Designing a minibinder for ThiS, one change at a time

The target is the thiamine biosynthesis protein ThiS from Actinomycetes, and the sequence used here may be one domain of it.

Target sequence: MTTPTITVTLHGETTTLPACTVADIVARVTGTDNPQGVAIAVNNHVVVRSTWDQPLADGDTIEVLTAVQGG

Starting binder sequence: DKFTFKDLKNNLKKLLRQARKNAKKHANKKESKLIVSHVSKYFKLLLKGASFESLDKFYEKSLKKIPEYTAEIYIFFAAKGFKLYKEYLKSQ

Modelled complex:
Amino acid sequence: MTTPTITVTLHGETTTLPACTVADIVARVTGTDNPQGVAIAVNNHVVVRSTWDQPLADGDTIEVLTAVQGG
Amino acid sequence: DKFTFKDLKNNLKKLLRQARKNAKKHANKKESKLIVSHVSKYFKLLLKGASFESLDKFYEKSLKKIPEYTAEIYIFFAAKGFKLYKEYLKSQ
Repeated sequence: MTTPTITVTLHGETTTLPACTVADIVARVTGTDNPQGVAIAVNNHVVVRSTWDQPLADGDTIEVLTAVQGG
Repeated sequence: DKFTFKDLKNNLKKLLRQARKNAKKHANKKESKLIVSHVSKYFKLLLKGASFESLDKFYEKSLKKIPEYTAEIYIFFAAKGFKLYKEYLKSQ
């Protein structure tokens, strides 16, 4: 069995990854499985934390933003 | 001039419309209005040139009031607005 790859746009740059979920991209970008103050949009639609197990699709555009300041 | 105050204002207005669409998708009418009002006020502070300390205080107050399941909508749009504001400041 092989894991298919997908190509996504992450912060304006094309990236090829093994098929994965929103949670996987969040972990890749933030360096942690449980980041605080983080928000994600896929194709300009915010994906709330309870739905981060959602798979990413070929051609998705992804943006991961962290909180402005920690205070 | 590459990035004017009018450009900032117009882009924040577009972001606010997107915030409204996203809030309606994930929250009931009451919660959607709450989220949008907090995004709108955050953007007004940006347009007024509020200090980063004032922005941070308002942001933290907003997080305490917005329901946790929908807080990520506020987080996303406040962060985008702040990023855009920083780009505006660099252009000056």

Every structure described here is a computed model, and whether a change strengthens, weakens or preserves binding was also judged by computation, not by experiment, so real binding remains unknown.

What happens if two charged binder residues, Glu60 on helix 3 and Lys80 on helix 4, both become leucine? Measured against the template, which for now is the starting design, the double replacement is disfavored by the calculation, and the template stays. Glu60 has no steady contact with the target, but Lys80 lies against the target's Glu63 and Leu65 and forms a salt bridge with Glu63. Leucine has no charge to offer Glu63, which may explain the loss. The variant's placement on the target is uncertain, so its new contacts cannot be read, and the two replacements cannot be separated.

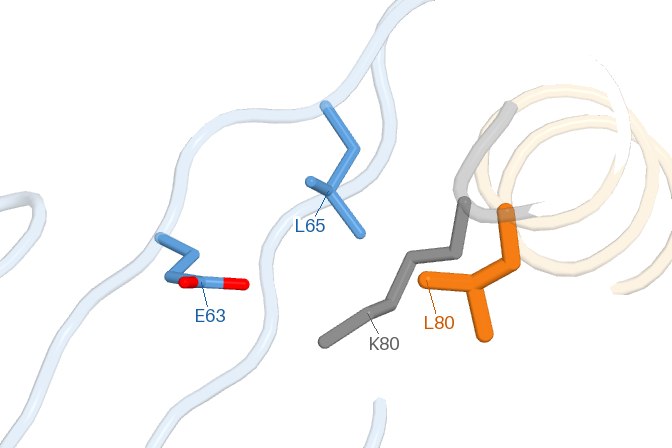
Binder Lys80 to Leu, with the old side chain gray, the new one orange, and the target's Glu63 and Leu65 blue. Only one of the repeated predictions is pictured each time, with dashes for its possible hydrogen bonds; the text counts only contacts that most of the models share.

Can a larger aromatic side chain serve at position 76, if Phe76 to Trp on helix 4 is combined with Asp56 to Val on helix 3? This variant is predicted to be strongly deleterious, and the template is kept. Phe76 touches the target's Ala39, Ile40, Ala41, Val46, Glu63 and Leu65, a mostly nonpolar surface. Asp56 makes only slight contact with the target's Gln69 and Gly71. Tryptophan is also aromatic but bulkier, so size is a plausible problem. The model no longer gives a dependable binding pose, and Asp56 to Val may share the blame.

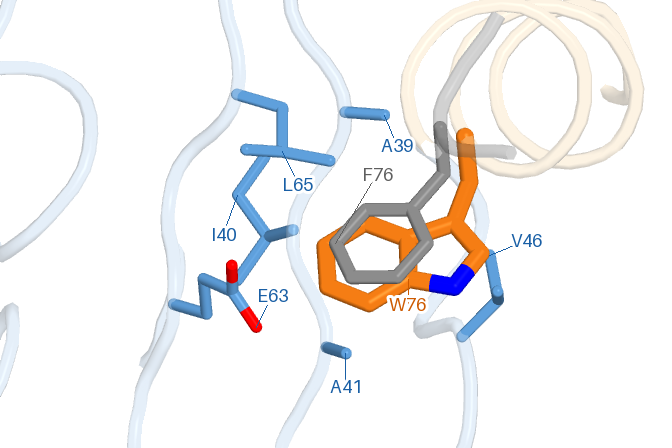
Binder Phe76 to Trp, shown with the target's Ala39, Ile40, Ala41, Val46, Glu63 and Leu65.

How does the neighboring stretch of helix 4 respond to Ala79 to Lys together with Lys80 to His? The pair underperforms the template by a wide margin in silico and is not carried forward. In the template, the small Ala79 rests on the target's Leu65, while Lys80 pairs with the target's Glu63. The variant puts a long charged chain beside a nonpolar leucine and replaces the lysine with histidine, which is usually less positively charged. Either change could hurt, and without a reliable pose the model cannot say which matters more.

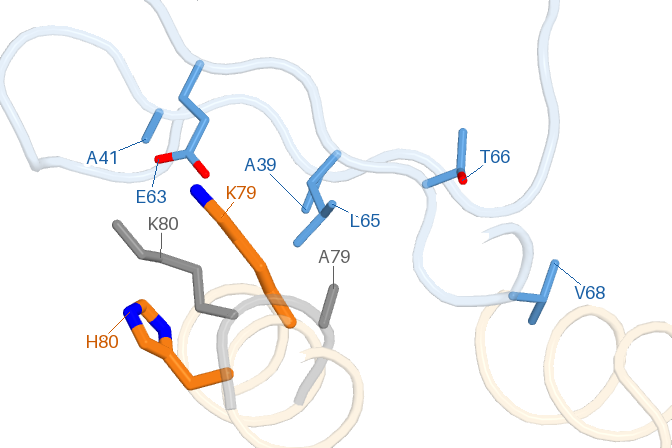
Binder Ala79 to Lys and Lys80 to His, shown with the target's Ala39, Ala41, Glu63, Leu65, Thr66 and Val68.

Would nonpolar and aromatic character help at the start of helix 4, with Glu72 to Ile and Ile73 to Tyr? The calculation disfavors this variant, so the template is unchanged. Glu72 forms a salt bridge with the target's Arg49, and its side chain also hydrogen-bonds to that residue's backbone. Ile73 sits against the target's Val46. Isoleucine at 72 cannot keep the charge pairing, a likely cost, though the bulkier, more polar tyrosine at 73 may contribute. The predicted placement is too uncertain to show what replaces the old contacts.

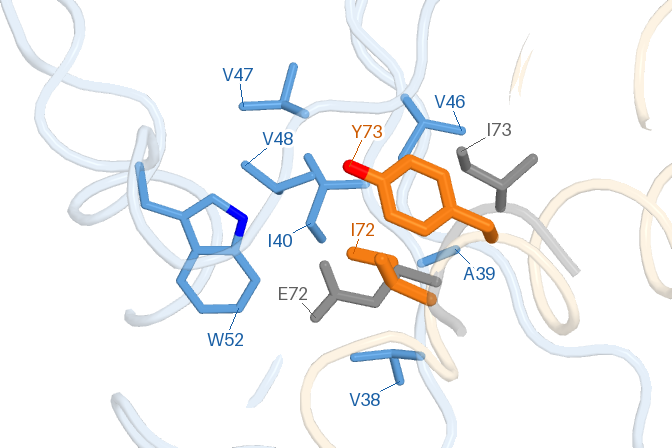
Binder Glu72 to Ile and Ile73 to Tyr, shown with the target's Val38, Ala39, Ile40, Val46, Val47, Val48 and Trp52.

What follows on helix 1 if Lys25 becomes Arg and His26 becomes Leu? This double replacement outperforms the template in silico, and both changes are carried forward in a new template. Lys25 had only a slight contact with the target's His45. Arg25 lies firmly against His45, and its side chain hydrogen-bonds to the backbone of the target's Val46. His26 had made such a bond itself while touching Val48, whereas Leu26 now meets Val46 through nonpolar contact. The new arrangement may therefore keep a polar link to Val46 while adding a greasy one. Some contacts made by Glu72, Ile73 and Lys80 thin out, so the gain is not uniform, and the two replacements are not tested apart.

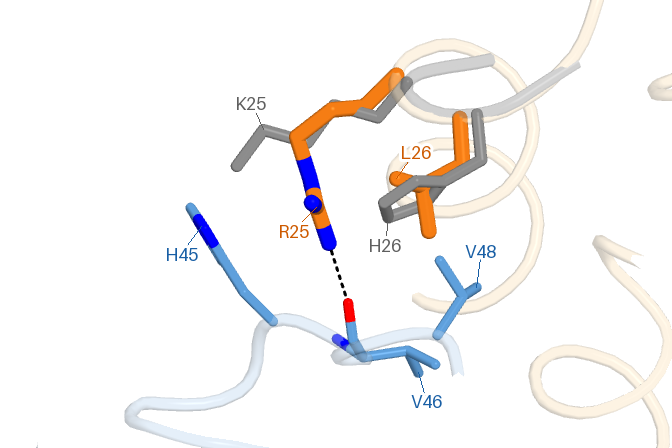
Binder Lys25 to Arg and His26 to Leu, shown with the target's His45, Val46 and Val48.

Is arginine as good as lysine at position 80, when Lys80 to Arg is paired with Ala78 to Met nearby on helix 4? The variant is predicted to be deleterious, and the template remains in place. Arg80 keeps both the salt bridge with the target's Glu63 and the contact with Leu65. Met78 gains contact with the target's Ala67, where Ala78 had only grazed Val68. Elsewhere, binder residues Glu72 and Phe77 gain contacts with the target's Arg49 and Val46. These contacts do not explain the poorer result, which is a reminder that more contact does not guarantee a better prediction.

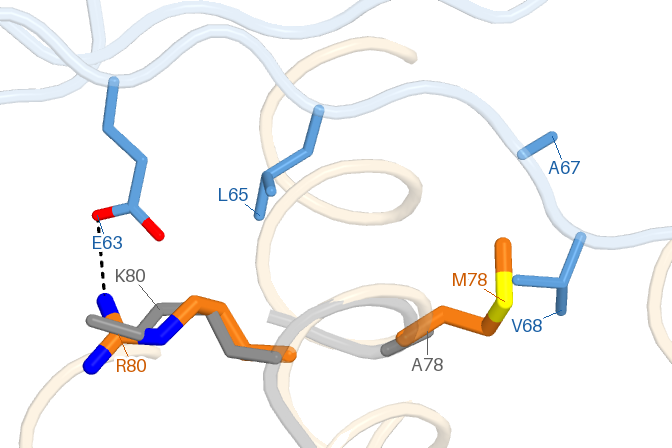
Binder Lys80 to Arg and Ala78 to Met, shown with the target's Glu63, Leu65, Ala67 and Val68.

Can position 76 accept a positive charge, with Phe76 to Arg made alongside Tyr59 to Phe on helix 3? The calculation strongly disfavors the combination, and neither replacement is kept. Phe76 still covers the target's Ala39, Ile40, Ala41, Val46, Glu63 and Leu65, while Tyr59 touches Ala67 and Val68. Arginine's charge is poorly matched to a mostly nonpolar patch, even with Glu63 at hand. The pose is not dependable, and this variant alone does not clear Tyr59 to Phe of responsibility.

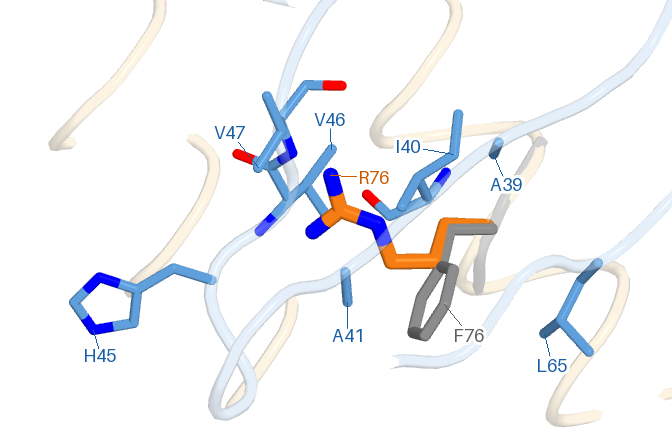
Binder Phe76 to Arg, laid onto the earlier design's pose, with the target's Ala39, Ile40, Ala41, His45, Val46, Val47 and Leu65.

Does the hydroxyl of Tyr59 matter, if Tyr59 to Phe is instead combined with Lys9 to Ser on helix 1? The variant is predicted to be neutral, about level with the template, which is retained. Position 9 has no steady contact with the target before or after. Phe59 keeps its contact with the target's Ala67 but loses the one with Val68. The aromatic ring common to both residues may be what counts here. The result also makes Tyr59 to Phe a less likely culprit when it appears beside a change at Phe76.

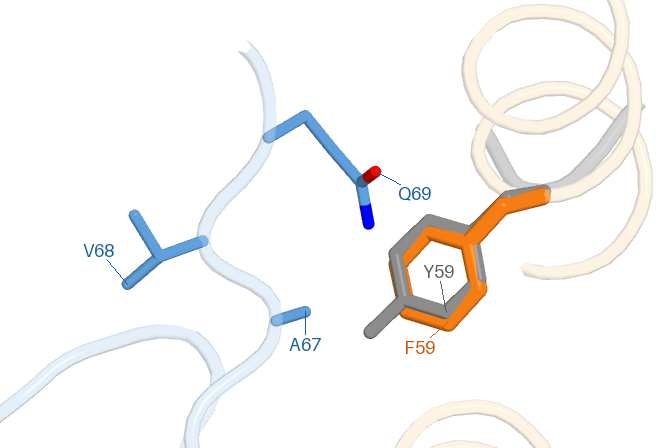
Binder Tyr59 to Phe, shown with the target's Ala67, Val68 and Gln69.

Will a branched aliphatic side chain do the work of the ring, with Phe76 to Ile and Phe52 to Leu on helix 3? It underperforms badly in silico, and the template stands. Phe52 has only a glancing contact with the target's Gly71, whereas Phe76 spans the patch from the target's Ala39 to Leu65. Isoleucine is nonpolar, but it is smaller and lacks an aromatic ring, so greasiness alone may not be enough. The variant has no trustworthy pose, and Phe52 to Leu cannot be ruled out as a contributor.

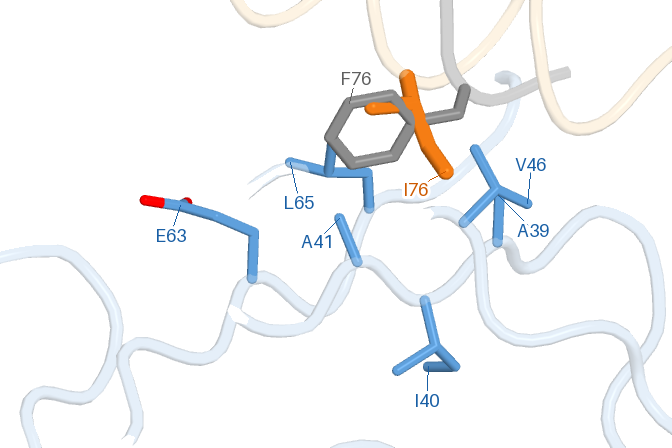
Binder Phe76 to Ile, shown with the target's Ala39, Ile40, Ala41, Val46, Glu63 and Leu65.

What if Arg25 returns to Lys while Ile75 on helix 4 becomes Phe? This pair is predicted to be strongly deleterious, so the template keeps Arg25 and Ile75. Arg25 contacts the target's His45 and hydrogen-bonds through its side chain to the backbone of Val46. Ile75 rests on the target's Gly37 and Ala39, two very small residues. Phenylalanine may be too large there. Lysine at 25 was present in the starting design, though beside a different residue 26, so the change at 75 looks the more suspect, without proof. The model offers no settled pose to decide the matter.

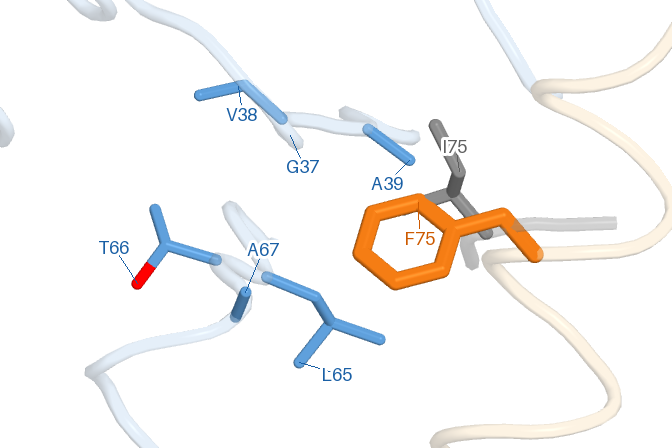
Binder Ile75 to Phe, shown with the target's Gly37, Val38, Ala39, Leu65, Thr66 and Ala67.

Can the start of helix 4 be trimmed while its chemistry is kept, with Glu72 to Asp and Ile73 to Val? The calculation favors this variant, and both replacements enter the template. Asp72 retains the salt bridge with the target's Arg49, the side-chain hydrogen bond to that residue's backbone and the contact with Val48, giving up only a contact with Ala39. Val73 rests on the target's Val46, which Ile73 had merely brushed. Shorter side chains of the same character may fit this spot better. Lys80 regains contact with Glu63, while Leu26 loses Val46 and Ile75 loses Gly37. Which replacement brings the benefit is not isolated.

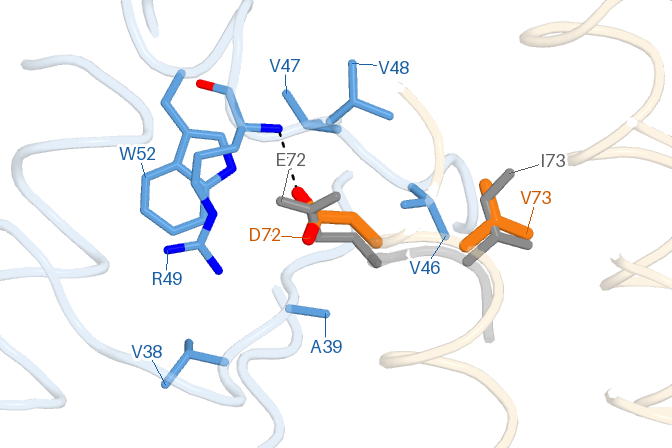
Binder Glu72 to Asp and Ile73 to Val, shown with the target's Val38, Ala39, Val46, Val47, Val48, Arg49 and Trp52.

Does lysine fare any differently at position 76, with Phe76 to Lys joined by Lys86 to Gln farther along helix 4? The variant falls far below the template in silico and is set aside. Lys86 has no steady contact with the target, so attention goes to position 76, where the ring meets the target's Ala39, Ile40, Ala41, Val46, Glu63 and Leu65. A charged chain is a poor substitute on that largely nonpolar surface, which probably accounts for much of the loss. No reliable pose emerges.

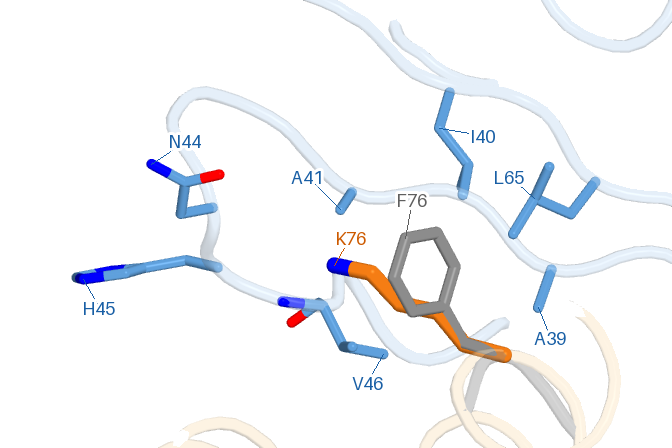
Binder Phe76 to Lys, laid onto the earlier design's pose, with the target's Ala39, Ile40, Ala41, Asn44, His45, Val46 and Leu65.

Could a long, flexible, nonpolar side chain replace the ring, if Phe76 to Met is made with Leu26 to Val on helix 1? The calculation strongly disfavors it, and the template is unchanged. Leu26 touches the target's Val48, and valine would be a smaller nonpolar stand-in. Methionine can be greasy but not aromatic, so it may not fill the space that Phe76 occupies against the target's Ile40, Val46 and Leu65. With the pose uncertain, some of the penalty could still come from position 26.

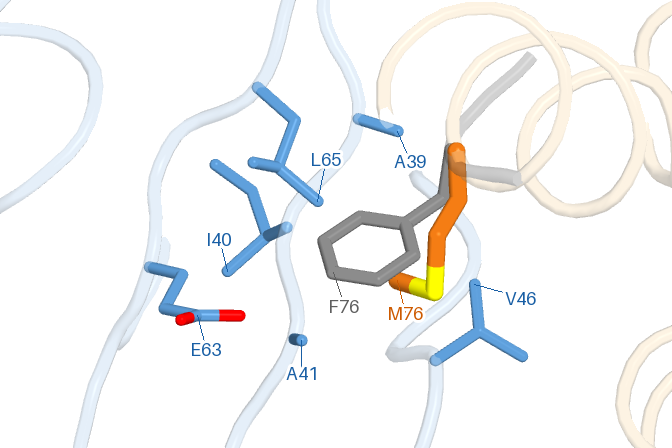
Binder Phe76 to Met, shown with the target's Ala39, Ile40, Ala41, Val46, Glu63 and Leu65.

How much does the acid at position 72 matter, if Asp72 becomes Val and Thr70, in the loop before helix 4, also becomes Val? The change is predicted to be strongly deleterious, and Asp72 and Thr70 stay. Here the model does give a clear pose. Val72 touches the target's Val46 and Val48, but the salt bridge and side-chain hydrogen bond to Arg49 are gone. Thr70 had only a faint contact with Val48, and Val70 has none. Leu26 and Ile75 gain contacts while Val73 and Lys80 lose some. Losing the charge pairing is the likeliest reason for the drop.

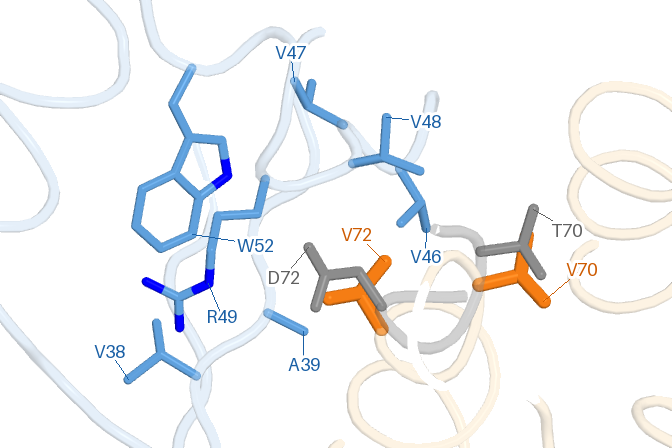
Binder Asp72 to Val and Thr70 to Val, shown with the target's Val38, Ala39, Val46, Val47, Val48, Arg49 and Trp52.

What does a negative charge do at position 76, with Phe76 to Asp and Phe82 to Tyr on the same helix? The pair underperforms the template heavily in silico and is dropped. Phe82 has only light contact with the target's Val68 and Gln69. Aspartate is small and charged, and it would face both a nonpolar patch and the target's own negative Glu63, so it is probably the main problem. The pose is unreliable, and the effect of tyrosine at 82 remains unresolved.

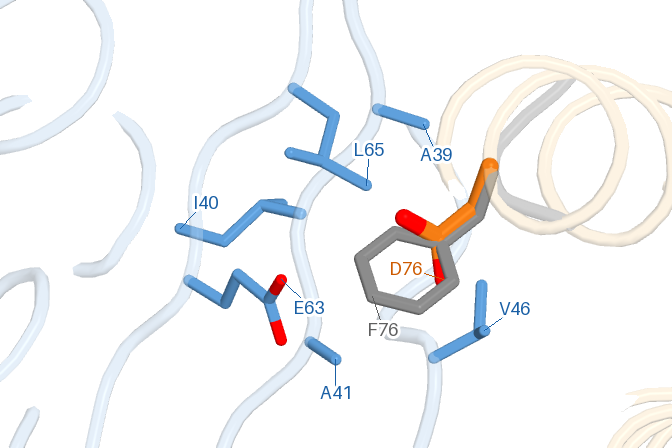
Binder Phe76 to Asp, laid onto the earlier design's pose, with the target's Ala39, Ile40, Ala41, Val46, Glu63 and Leu65.

Can leucine at 72 and an uncharged polar residue at 76 work together, as Asp72 to Leu and Phe76 to Gln? This variant is strongly disfavored by the calculation, and the template holds. Leucine cannot form the salt bridge that Asp72 makes with the target's Arg49, and glutamine brings polarity to the nonpolar surface under Phe76. Both replacements plausibly do harm, but their shares cannot be told apart, and the variant lacks a dependable pose.

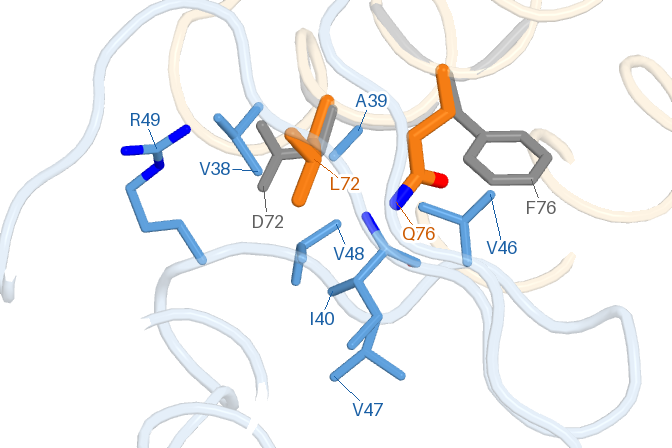
Binder Asp72 to Leu and Phe76 to Gln, laid onto the earlier design's pose, with the target's Val38, Ala39, Ile40, Val46, Val47, Val48 and Arg49.

Is an aromatic ring needed at position 82, if Phe82 to Leu is combined with His38 to Ser on helix 2? The prediction is neutral, and the template is retained. His38 has no steady contact with the target, nor does Ser38. Leu82 loses the light touch that Phe82 had on the target's Val68 and Gln69, while Ile75 regains contact with Gly37. So weak a contact may simply have had little to lose.

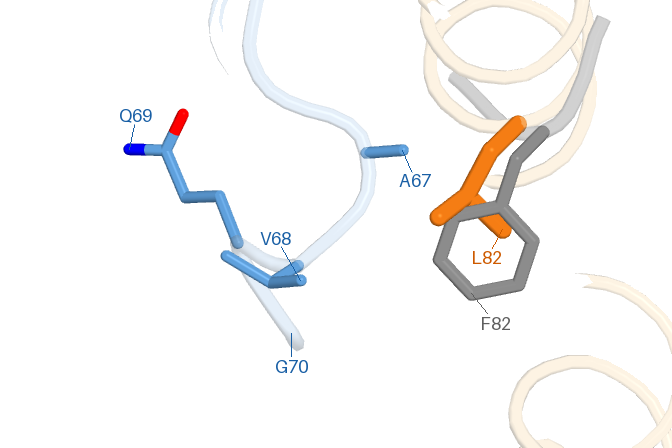
Binder Phe82 to Leu, shown with the target's Ala67, Val68, Gln69 and Gly70.

Can changes away from the interface matter, with Leu15 to Ser on helix 1 and Glu53 to Lys on helix 3? The variant outperforms the template in silico, and both replacements are carried forward. Neither position has a steady contact with the target before or after, and Lys80 even loses its contact with Glu63, though their salt bridge remains. The contacts therefore do not explain the gain, and the pair does not show which replacement is responsible.

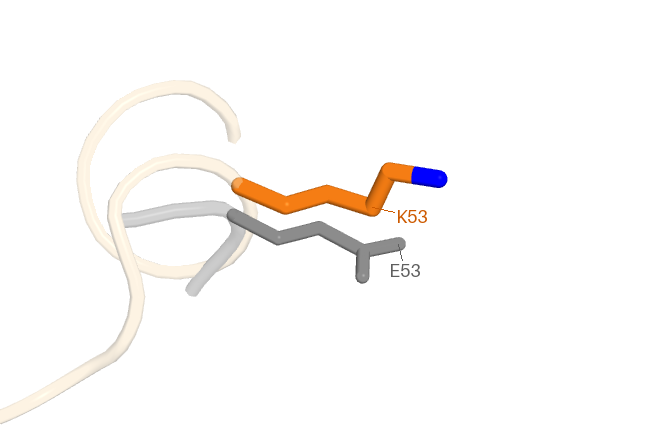
Binder Glu53 to Lys, with no target residue close enough to be drawn.

This last variant is the best design overall. It carries Leu15 to Ser, Lys25 to Arg, His26 to Leu, Glu53 to Lys, Glu72 to Asp and Ile73 to Val, and it is predicted to be far better than the starting design, with a confidently modelled interface.

Final binder sequence: DKFTFKDLKNNLKKSLRQARKNAKRLANKKESKLIVSHVSKYFKLLLKGASFKSLDKFYEKSLKKIPEYTADVYIFFAAKGFKLYKEYLKSQ

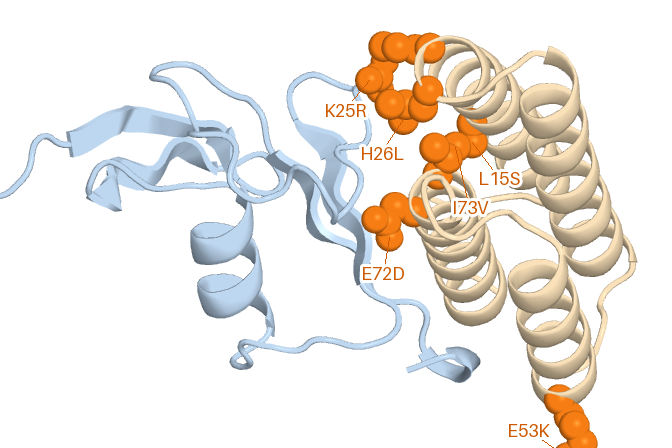
The whole final complex, with the target pale blue, the binder pale orange, and the side chains that differ from the start shown as orange spheres.

What, then, does this target want from a binder? Above all, the predictions favor phenylalanine at position 76, against the target's Ala39, Ile40, Ala41, Val46, Glu63 and Leu65. Larger aromatic, aliphatic, charged and polar substitutes all came out far worse. Each had a partner change, but the pattern is consistent across different partners.

Position 72 calls for an acid to pair with the target's Arg49. Aspartate is favored over glutamate in company with Val73, while every nonpolar replacement tried at 72 did worse. At position 80, lysine pairs with the target's Glu63 and is the safest choice. Leucine, histidine and even arginine came out worse, though always alongside another change.

Small target residues seem to call for modest side chains. The predictions favor keeping isoleucine at 75, near Gly37 and Ala39, and alanine at 79, near Leu65 and Ala67, with valine at 73 against Val46. On helix 1, arginine at 25 beside leucine at 26 is favored, with Arg25 and Asn22 both hydrogen-bonding through their side chains to the backbone of Val46. Leu26 has no steady contact in the final model, so its own role is unclear.

The edge of the interface looks more forgiving. Phenylalanine appears to serve as well as tyrosine at 59, and leucine as well as phenylalanine at 82. What the predictions advise against is putting charge or polarity under position 76, removing the acid at 72, or judging a change by its contacts alone.